User: The target is 2-amino-4-hydroxy-6-hydroxymethyldihydropteridine diphosphokinase from Actinomycetota: MTHVVLSIGANLGDAETMVYQTINQLSEILKESKASRIYQTAPVGIEDQPEFFNAVVVGEWSGTAYELLKRTSKLEEAAGREREIRWGARTLDIDIVSFGDEVSFEPELTLPHPRAHERLFVLVPWLEVEPDATLVGKGSVRFIADELQAAGVGL

The starting design is an 87-residue minibinder: SIMSLEEILEELKDMKEQAKELMKSPVVGSLAKQALGAIKKLEKKVRKGMKKVEEEGEEVKEEVEEEMQKYYDPILNHLINWKELAQ

Predicted structure:
């Protein structure tokens, strides 16, 4: 079993419900799962975008990182298929933030996620469920989040 | 902007030296060893890409360069992060 950290985001349609449903689906996939609250977050730098809803889910996974990516991609595709009649919109993003202590340099599966350490909408929900979290190759999540907040980065 | 294949190859030589230095770190040394392996693998891909451009011509050059860039960026980003942590 590998400890995994997943970030969920949505900003189209009923995005809060989409995030809630995704949390429930991931709780069926992961053992001993824990989820953060759902956070309402502002899009970066663009005031005309819909608000985002974000959460973090952690838990235990028995497969490989690629098998997890395949499962999360299916959930994303299902969300996009629901909206095919309305054309073009995909509302759900599920990112693998970390997969144990694994490091991957593959473009389609970079581990840890290459931008999670810059995103309070990932780090804050993650700290809610894992206050002592560390990110391999970056260190304490709490320290990273404190530095971003001090620099004026918003949720 | 997209680096040329020659620029990527030159940067990979420098990144190998950076990875070897980071391997001395007790904090990131084992991670740096993994990066050295990835750098060597990408060198092989870049050289095969250069041969493909020579054989198929300029029309495939940009596509090959874009593909190599996708592999280059994650390695560089990890090395930058680890150099910061090792300080």
């Amino acid at each position: 079993m590998t400890h995994v950290v997943l970030s969920i985001g949505a900003n189209l349609g009923d995005a809060e419900t989409m995030v809630y449903q995704t949390i429930n689906q991931l709780s069926e996939i992961l053992k001993e799962s824990k989820a953060s609250r759902i956070y309402q977050t502002a899009p970066v730098g663009i005031e005309d975008q819909p608000e985002f809803f974000n959460a973090v889910v952690v838990g235990e996974w028995s497969g490989t990182a690629y098998e997890l990516l395949k499962r999360t991609s299916k959930l994303e595709e299902a969300a996009g298929r629901e909206r095919e009649i309305r054309w073009g919109a995909r509302t759900l993003d599920i990112d693998i933030v970390s997969f144990g202590d694994e490091v991957s340099f593959e473009p389609e599966l970079t581990l840890p996620h290459p931008r999670a350490h810059e995103r309070l909408f990932v780090l804050v929900p993650w700290l809610e469920v894992e206050p002592d979290a560390t990110l391999v190759g970056k260190g304490s999540v709490r320290f990273i989040a404190d530095e971003l907040q001090a620099a004026g980065v918003g949720l | 902007s997209i680096m040329s294949l020659e620029e990527i190859l030159e940067e990979l030589k420098d990144m190998k030296e950076q990875a070897k230095e980071l391997m001395k770190s007790p904090v990131v040394g084992s991670l740096a060893k993994q990066a050295l392996g990835a750098i060597k693998k990408l060198e092989k891909k870049v050289r095969k890409g250069m041969k493909k451009v020579e054989e198929e011509g300029e029309e495939v050059k940009e596509e090959v360069e874009e593909e190599m860039q996708k592999y280059y960026d994650p390695i560089l980003n990890h090395l930058i992060n680890w150099k910061e942590l090792a300080q």

Where do they meet?

Advisor: Mostly on target loops, around Phe105 and from Val136 to Lys138, which face the binder's second and third helices. Every residue numbered above 100 here is the target's, and the rest are the binder's. All structures and outcomes are computed predictions, with no experiment behind them.

User: The first candidate has tryptophan in place of Ala38, methionine in place of Pro74, phenylalanine in place of Ile75 and tyrosine in place of Trp82. All four original residues touch Phe105, and Trp82 also meets Val103 and Gly137. Is this beneficial, detrimental or neutral?

Advisor: Strongly detrimental, by prediction. No reliable pose emerges, so the new contacts are unknown. Larger side chains may crowd Phe105, but no single edit can be blamed.

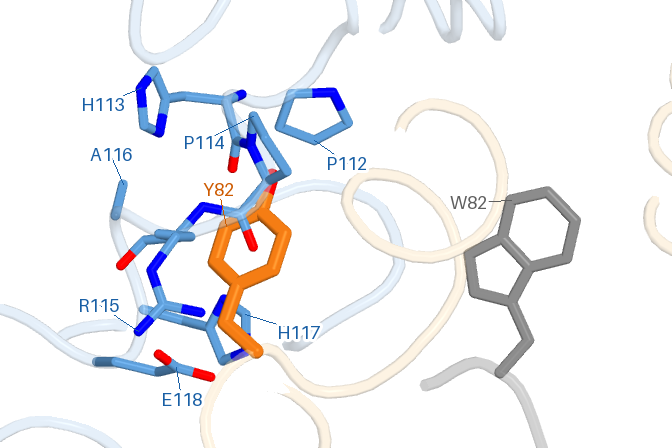
Tyrosine in place of Trp82 is overlaid on the parent's pose near target Pro112 to Glu118, with the old side chain gray, the new one orange and target residues blue. In every panel, a dashed line is a polar contact in that particular model; the text follows the consensus of the predictions, so the two can differ.

User: Does glutamate in place of Leu31, which rests against Val136 from the second helix, weaken binding?

Advisor: Yes, predicted binding is far weaker, with no dependable pose. A carboxylate is probably a poor substitute for leucine beside a nonpolar valine.

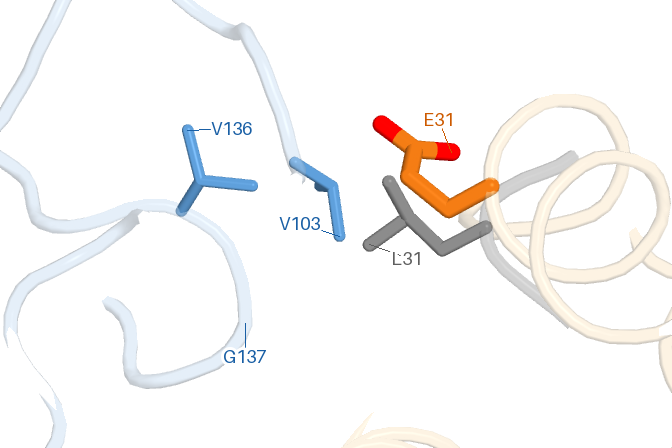
Glutamate in place of Leu31 is shown with target Val103, Val136 and Gly137.

User: Take isoleucine in place of Leu31, glutamine in place of Ala35, leucine in place of Ile75 and serine in place of His78. Leu31 touches Val136 and the others Phe105. His78 also meets Val103 and hydrogen-bonds to the backbone of Ser104 and Leu111. Better, worse or a tie?

Advisor: Far worse in the prediction, and the binder's placement is uncertain. Serine is probably too short to reproduce histidine's hydrogen bonds, though the other edits may contribute.

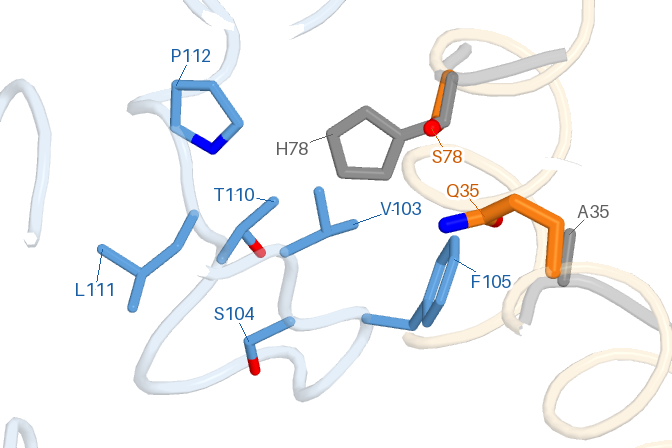
Serine in place of His78 and glutamine in place of Ala35 are overlaid on the parent's pose near target Ser104, Phe105 and Leu111.

User: What label suits leucine in place of Ala35, methionine in place of Ile75 and asparagine in place of His78, all positions that touch Phe105?

Advisor: Highly detrimental, as modelled, without a trustworthy pose. Asparagine can hydrogen-bond but lacks histidine's reach and ring, which is one possible explanation.

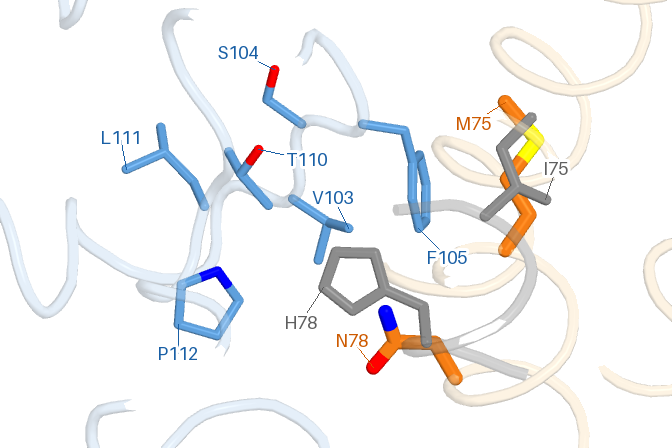
Asparagine in place of His78 and methionine in place of Ile75 appear with target Ser104, Phe105 and Leu111.

User: Consider leucine in place of Pro74 and isoleucine in place of His78, both against Phe105, plus glutamine in place of both Asn81 and Leu85, which touch Lys138. Is binding weaker?

Advisor: Yes, it is expected to be much weaker, and no clear binding mode appears. Isoleucine's side chain cannot hydrogen-bond to the target backbone, which may matter, but the edits are not separated.

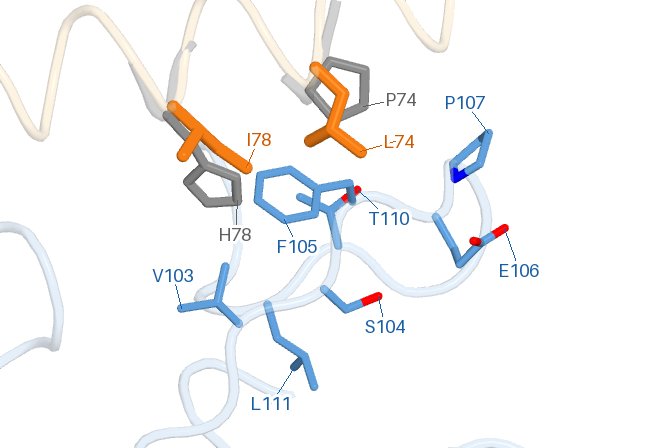
Isoleucine in place of His78 and leucine in place of Pro74 are overlaid on the parent's pose near target Ser104, Phe105 and Leu111.

User: How would you tag valine in place of Leu31, beside Val136, with methionine in place of Lys70 and tryptophan in place of Tyr71, both third-helix contacts of Pro107?

Advisor: Far worse, computationally, with the contacts unresolved. Valine may fall short of Val136, or tryptophan may fit poorly against Pro107.

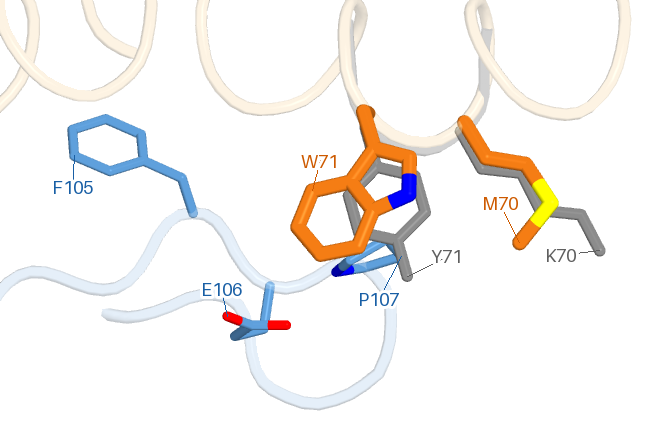
Tryptophan in place of Tyr71 and methionine in place of Lys70 appear with target Phe105, Glu106 and Pro107.

User: Trp82, on the third helix, touches Val103, Phe105 and Gly137. Is serine in place of Trp82 beneficial, detrimental or neutral?

Advisor: The prediction is strongly detrimental, and it offers no reliable pose. The broad indole ring spans two target loops, a bridge that little serine presumably cannot make.

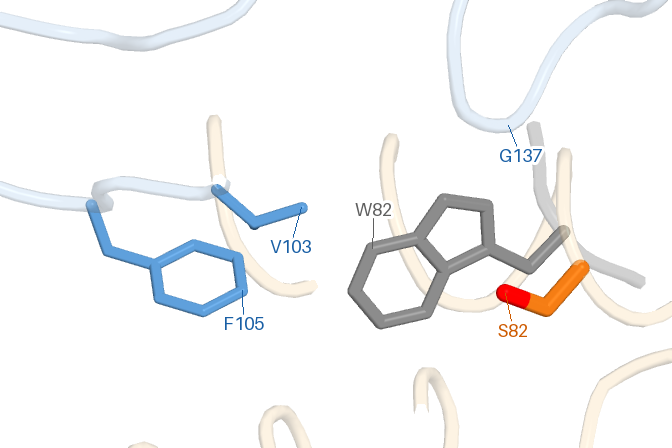
Serine in place of Trp82 is shown with target Val103, Phe105 and Gly137.

User: Does tyrosine in place of Lys70, which lies against Pro107, make a weaker binder?

Advisor: Yes, predicted binding is weaker, though the drop is smaller than the earlier ones. The pose is uncertain, but a flexible chain may settle against Pro107 more easily than a rigid ring.

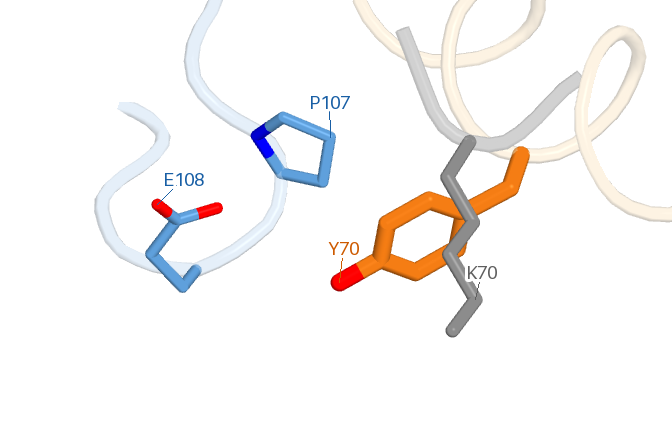
Tyrosine in place of Lys70 is shown with target Pro107 and Glu108.

User: Now take valine in place of Gln34, which grazes Val103 and Phe105, with threonine in place of Pro74 and arginine in place of Ile75, both against Phe105. Better, worse or a tie?

Advisor: Much worse, as computed, with no convincing placement. Arginine may bring charge into a nonpolar patch, although any of the edits could be responsible.

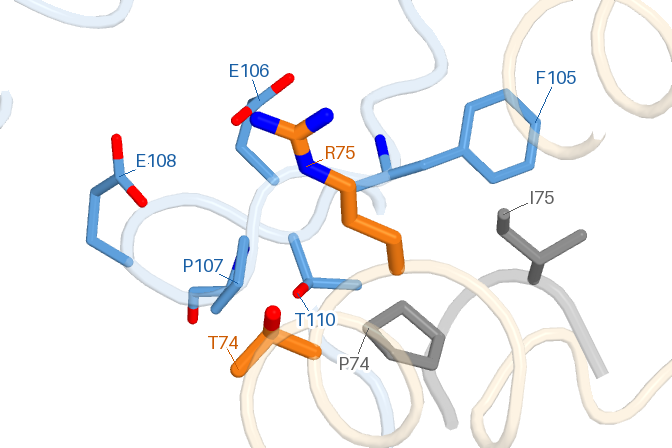
Arginine in place of Ile75 and threonine in place of Pro74 are overlaid on the parent's pose near target Phe105, Glu106 and Pro107.

User: Choose a label for isoleucine in place of Gln34, leucine in place of Ala38 and tyrosine in place of Trp82, all around Phe105, plus valine in place of Leu85, which touches Gly137 and Lys138.

Advisor: Severely detrimental in the model, which cannot place the binder reliably. As in the first candidate, position 38 grows and the indole at 82 is lost, and either might spoil the fit.

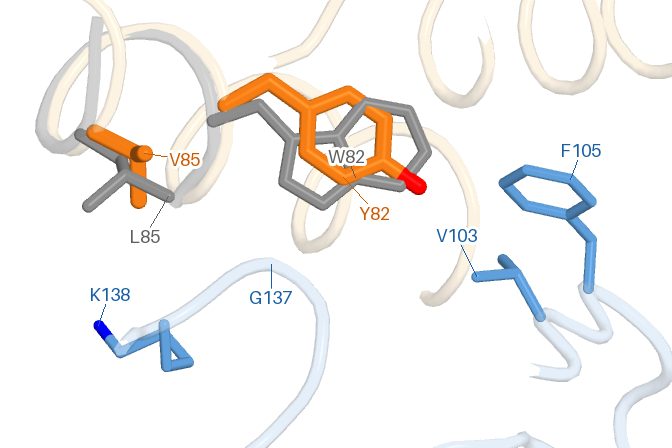
Tyrosine in place of Trp82 and valine in place of Leu85 are overlaid on the parent's pose near target Val103, Phe105, Gly137 and Lys138.

User: Leu85 meets Gly137 and Lys138 from the end of the third helix. Does glutamine in place of Leu85, alone, weaken binding?

Advisor: No, predicted binding is stronger, and this becomes the parent sequence. Gln85 touches Lys138 but not Gly137. Elsewhere, Gln34 settles against Phe105, and His78 trades Val103 for Thr110. This edge of the site probably has no need for a large hydrophobic side chain. The earlier candidate containing this edit therefore likely suffers from its other changes.

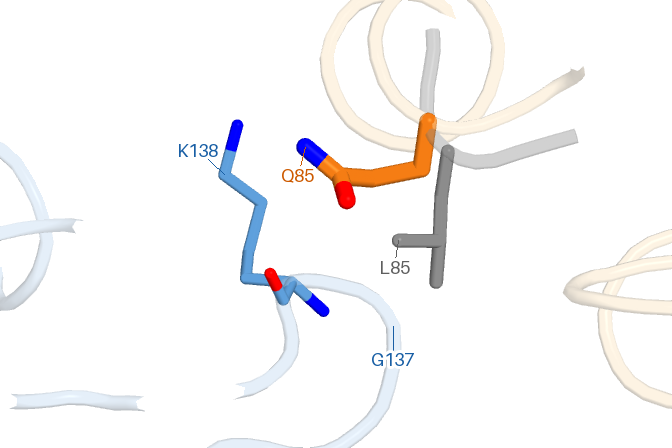
Glutamine in place of Leu85 is shown with target Gly137 and Lys138.

User: On that parent, tag valine in place of Leu31, lysine in place of Gln34, leucine in place of Ile75 and arginine in place of Glu84. Leu31 touches Val136, Gln34 and Ile75 touch Phe105, and Glu84 forms a salt bridge with Lys138.

Advisor: Far worse, by prediction, and without a settled pose. Reversing the charge beside Lys138 plausibly turns attraction into repulsion, though that edit is not isolated.

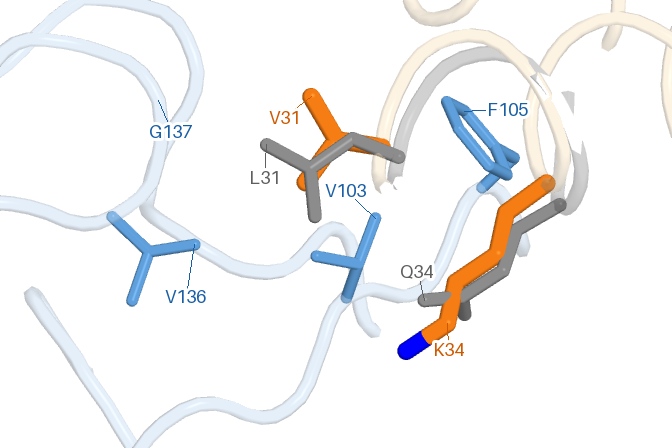
Valine in place of Leu31 and lysine in place of Gln34 appear with target Val103, Phe105, Val136 and Gly137.

User: Consider leucine in place of Ala35, arginine in place of Lys70 and valine in place of Pro74. Ala35 and Pro74 touch Phe105, and Lys70 touches Pro107. Beneficial, detrimental or neutral?

Advisor: Strongly beneficial, as modelled, and all three edits enter the parent sequence. Leu35 lies against Phe105, Arg70 against Pro107, and Val74 against both. Tyr71 gains a hydrogen bond to Glu106, while Ile75 largely withdraws from Phe105.

Leucine and valine may enclose the phenyl ring more fully, and removing proline may steady the helix, but credit belongs to the set. Leu35 also occurs in an earlier losing candidate, which suggests that its companions there are the trouble.

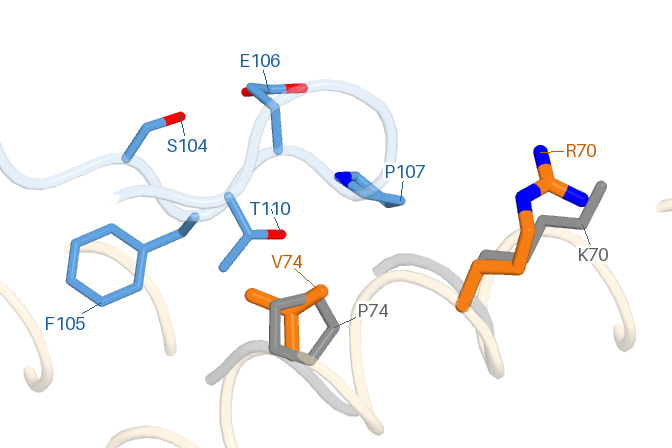
Valine in place of Pro74 and arginine in place of Lys70 appear with target Phe105, Glu106 and Pro107.

User: Take tyrosine in place of Leu31, proline in place of Leu35, and methionine in place of both Val74 and Ile75. Leu31 meets Val136, Leu35 and Val74 meet Phe105, Val74 also reaches Pro107, and Ile75 only brushes Phe105. Is binding weaker?

Advisor: Yes, computed binding is far weaker, with no credible pose. Proline may distort the second helix, and the larger residues at 31 and 74 may crowd the interface.

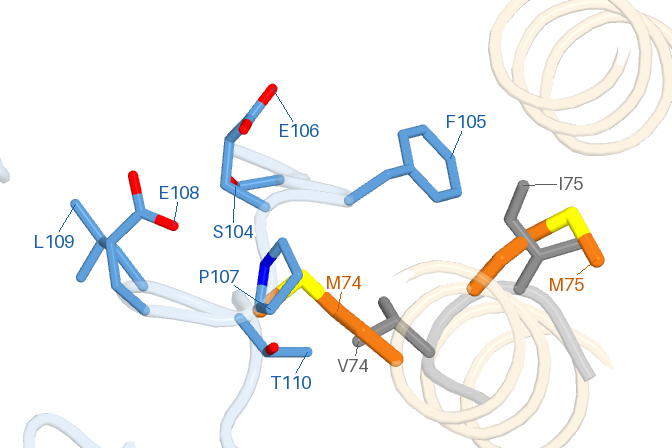
Methionines in place of Val74 and Ile75 are overlaid on the parent's pose near target Ser104 to Thr110.

User: Another candidate has leucine in place of Met3, lysine in place of Glu55, aspartate in place of Asn77 and alanine in place of Gln85. Met3, in a loop, and Glu55, in the second helix, make no lasting target contact. In the current parent, Asn77 hydrogen-bonds to the Pro114 backbone, while Gln85 touches Gly137 and Lys138 and hydrogen-bonds to the latter's backbone. Better, worse or a tie?

Advisor: Better, by prediction, so this becomes the parent sequence. Asp77, on the third helix, rests against Pro114 and forms a salt bridge with Arg115. Ala85 only skims Gly137 and Lys138, and Leu3 and Lys55 still lack consistent contacts. The new charge pair is a plausible cause, though no candidate tests it alone.

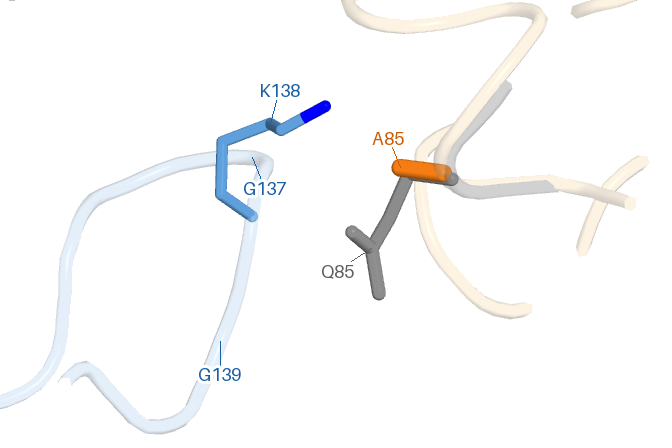
Alanine in place of Gln85 is shown with target Gly137, Lys138 and Gly139.

User: Which label fits leucine in place of Ala38, phenylalanine in place of Arg70, arginine in place of Tyr71 and proline in place of Glu84? Ala38 touches Phe105, Arg70 and Tyr71 touch Pro107, Tyr71 hydrogen-bonds to Glu106, and Glu84 pairs with Lys138.

Advisor: Heavily detrimental in the prediction, with the pose in doubt. Proline cannot keep the salt bridge, and a ring at 70 or bulk at 38 may add to the cost.

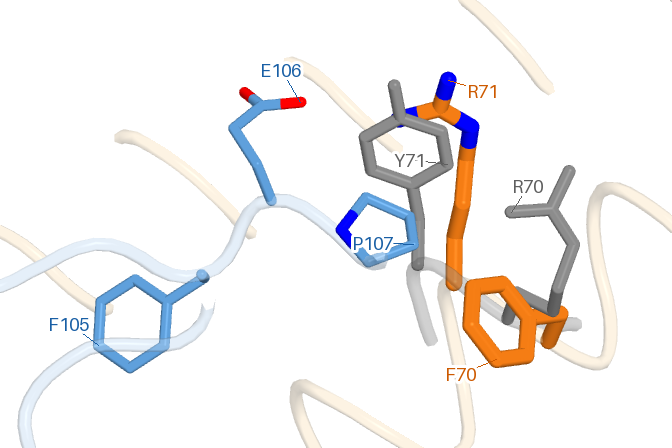
Arginine in place of Tyr71 and phenylalanine in place of Arg70 appear with target Phe105, Glu106 and Pro107.

User: Which design comes out best overall?

Advisor: The current parent sequence: SILSLEEILEELKDMKEQAKELMKSPVVGSLAKQLLGAIKKLEKKVRKGMKKVEKEGEEVKEEVEEEMQRYYDVILDHLINWKEAAQ

It carries Leu3, Leu35, Lys55, Arg70, Val74, Asp77 and Ala85. It is predicted to be far better than the start, with a confidently modelled interface.

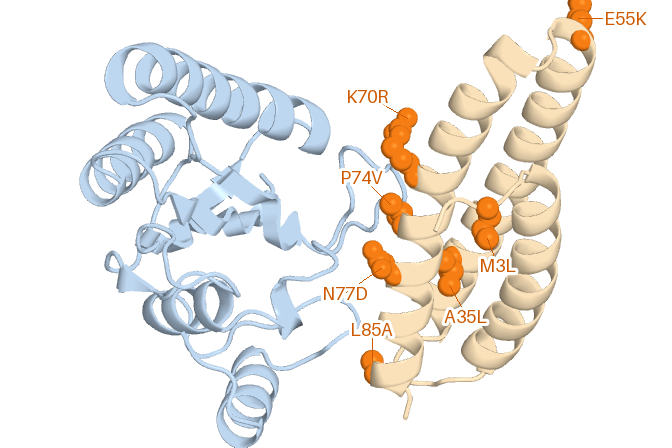
The whole final complex shows the target in pale blue and the binder in pale orange, with side chains that differ from the start as orange spheres.

User: What does this target want from a binder?

Advisor: The predictions favor a largely nonpolar enclosure for target Phe105, built from binder Leu35, Ala38, Val74, His78 and Trp82, with Gln34 alongside. Single edits support a large aromatic at 82, a hydrophobic residue at 31 against Val136, and a long, flexible side chain at 70 against Pro107.

Around that core, they favor matched polar partners. His78 hydrogen-bonds to the backbone of Ser104 and Leu111, Tyr71 to Glu106, and Asn81 to Pro114, His117 and Lys138. Acidic residues at 77 and 84 pair with Arg115 and Lys138, while position 85 does well without leucine.

They disfavor glutamate at 31, serine at 82 and tyrosine at 70. On the weaker evidence of combined edits, they also argue against replacing His78, enlarging Ala38, giving up the acid at 84 or introducing proline into the contact helices.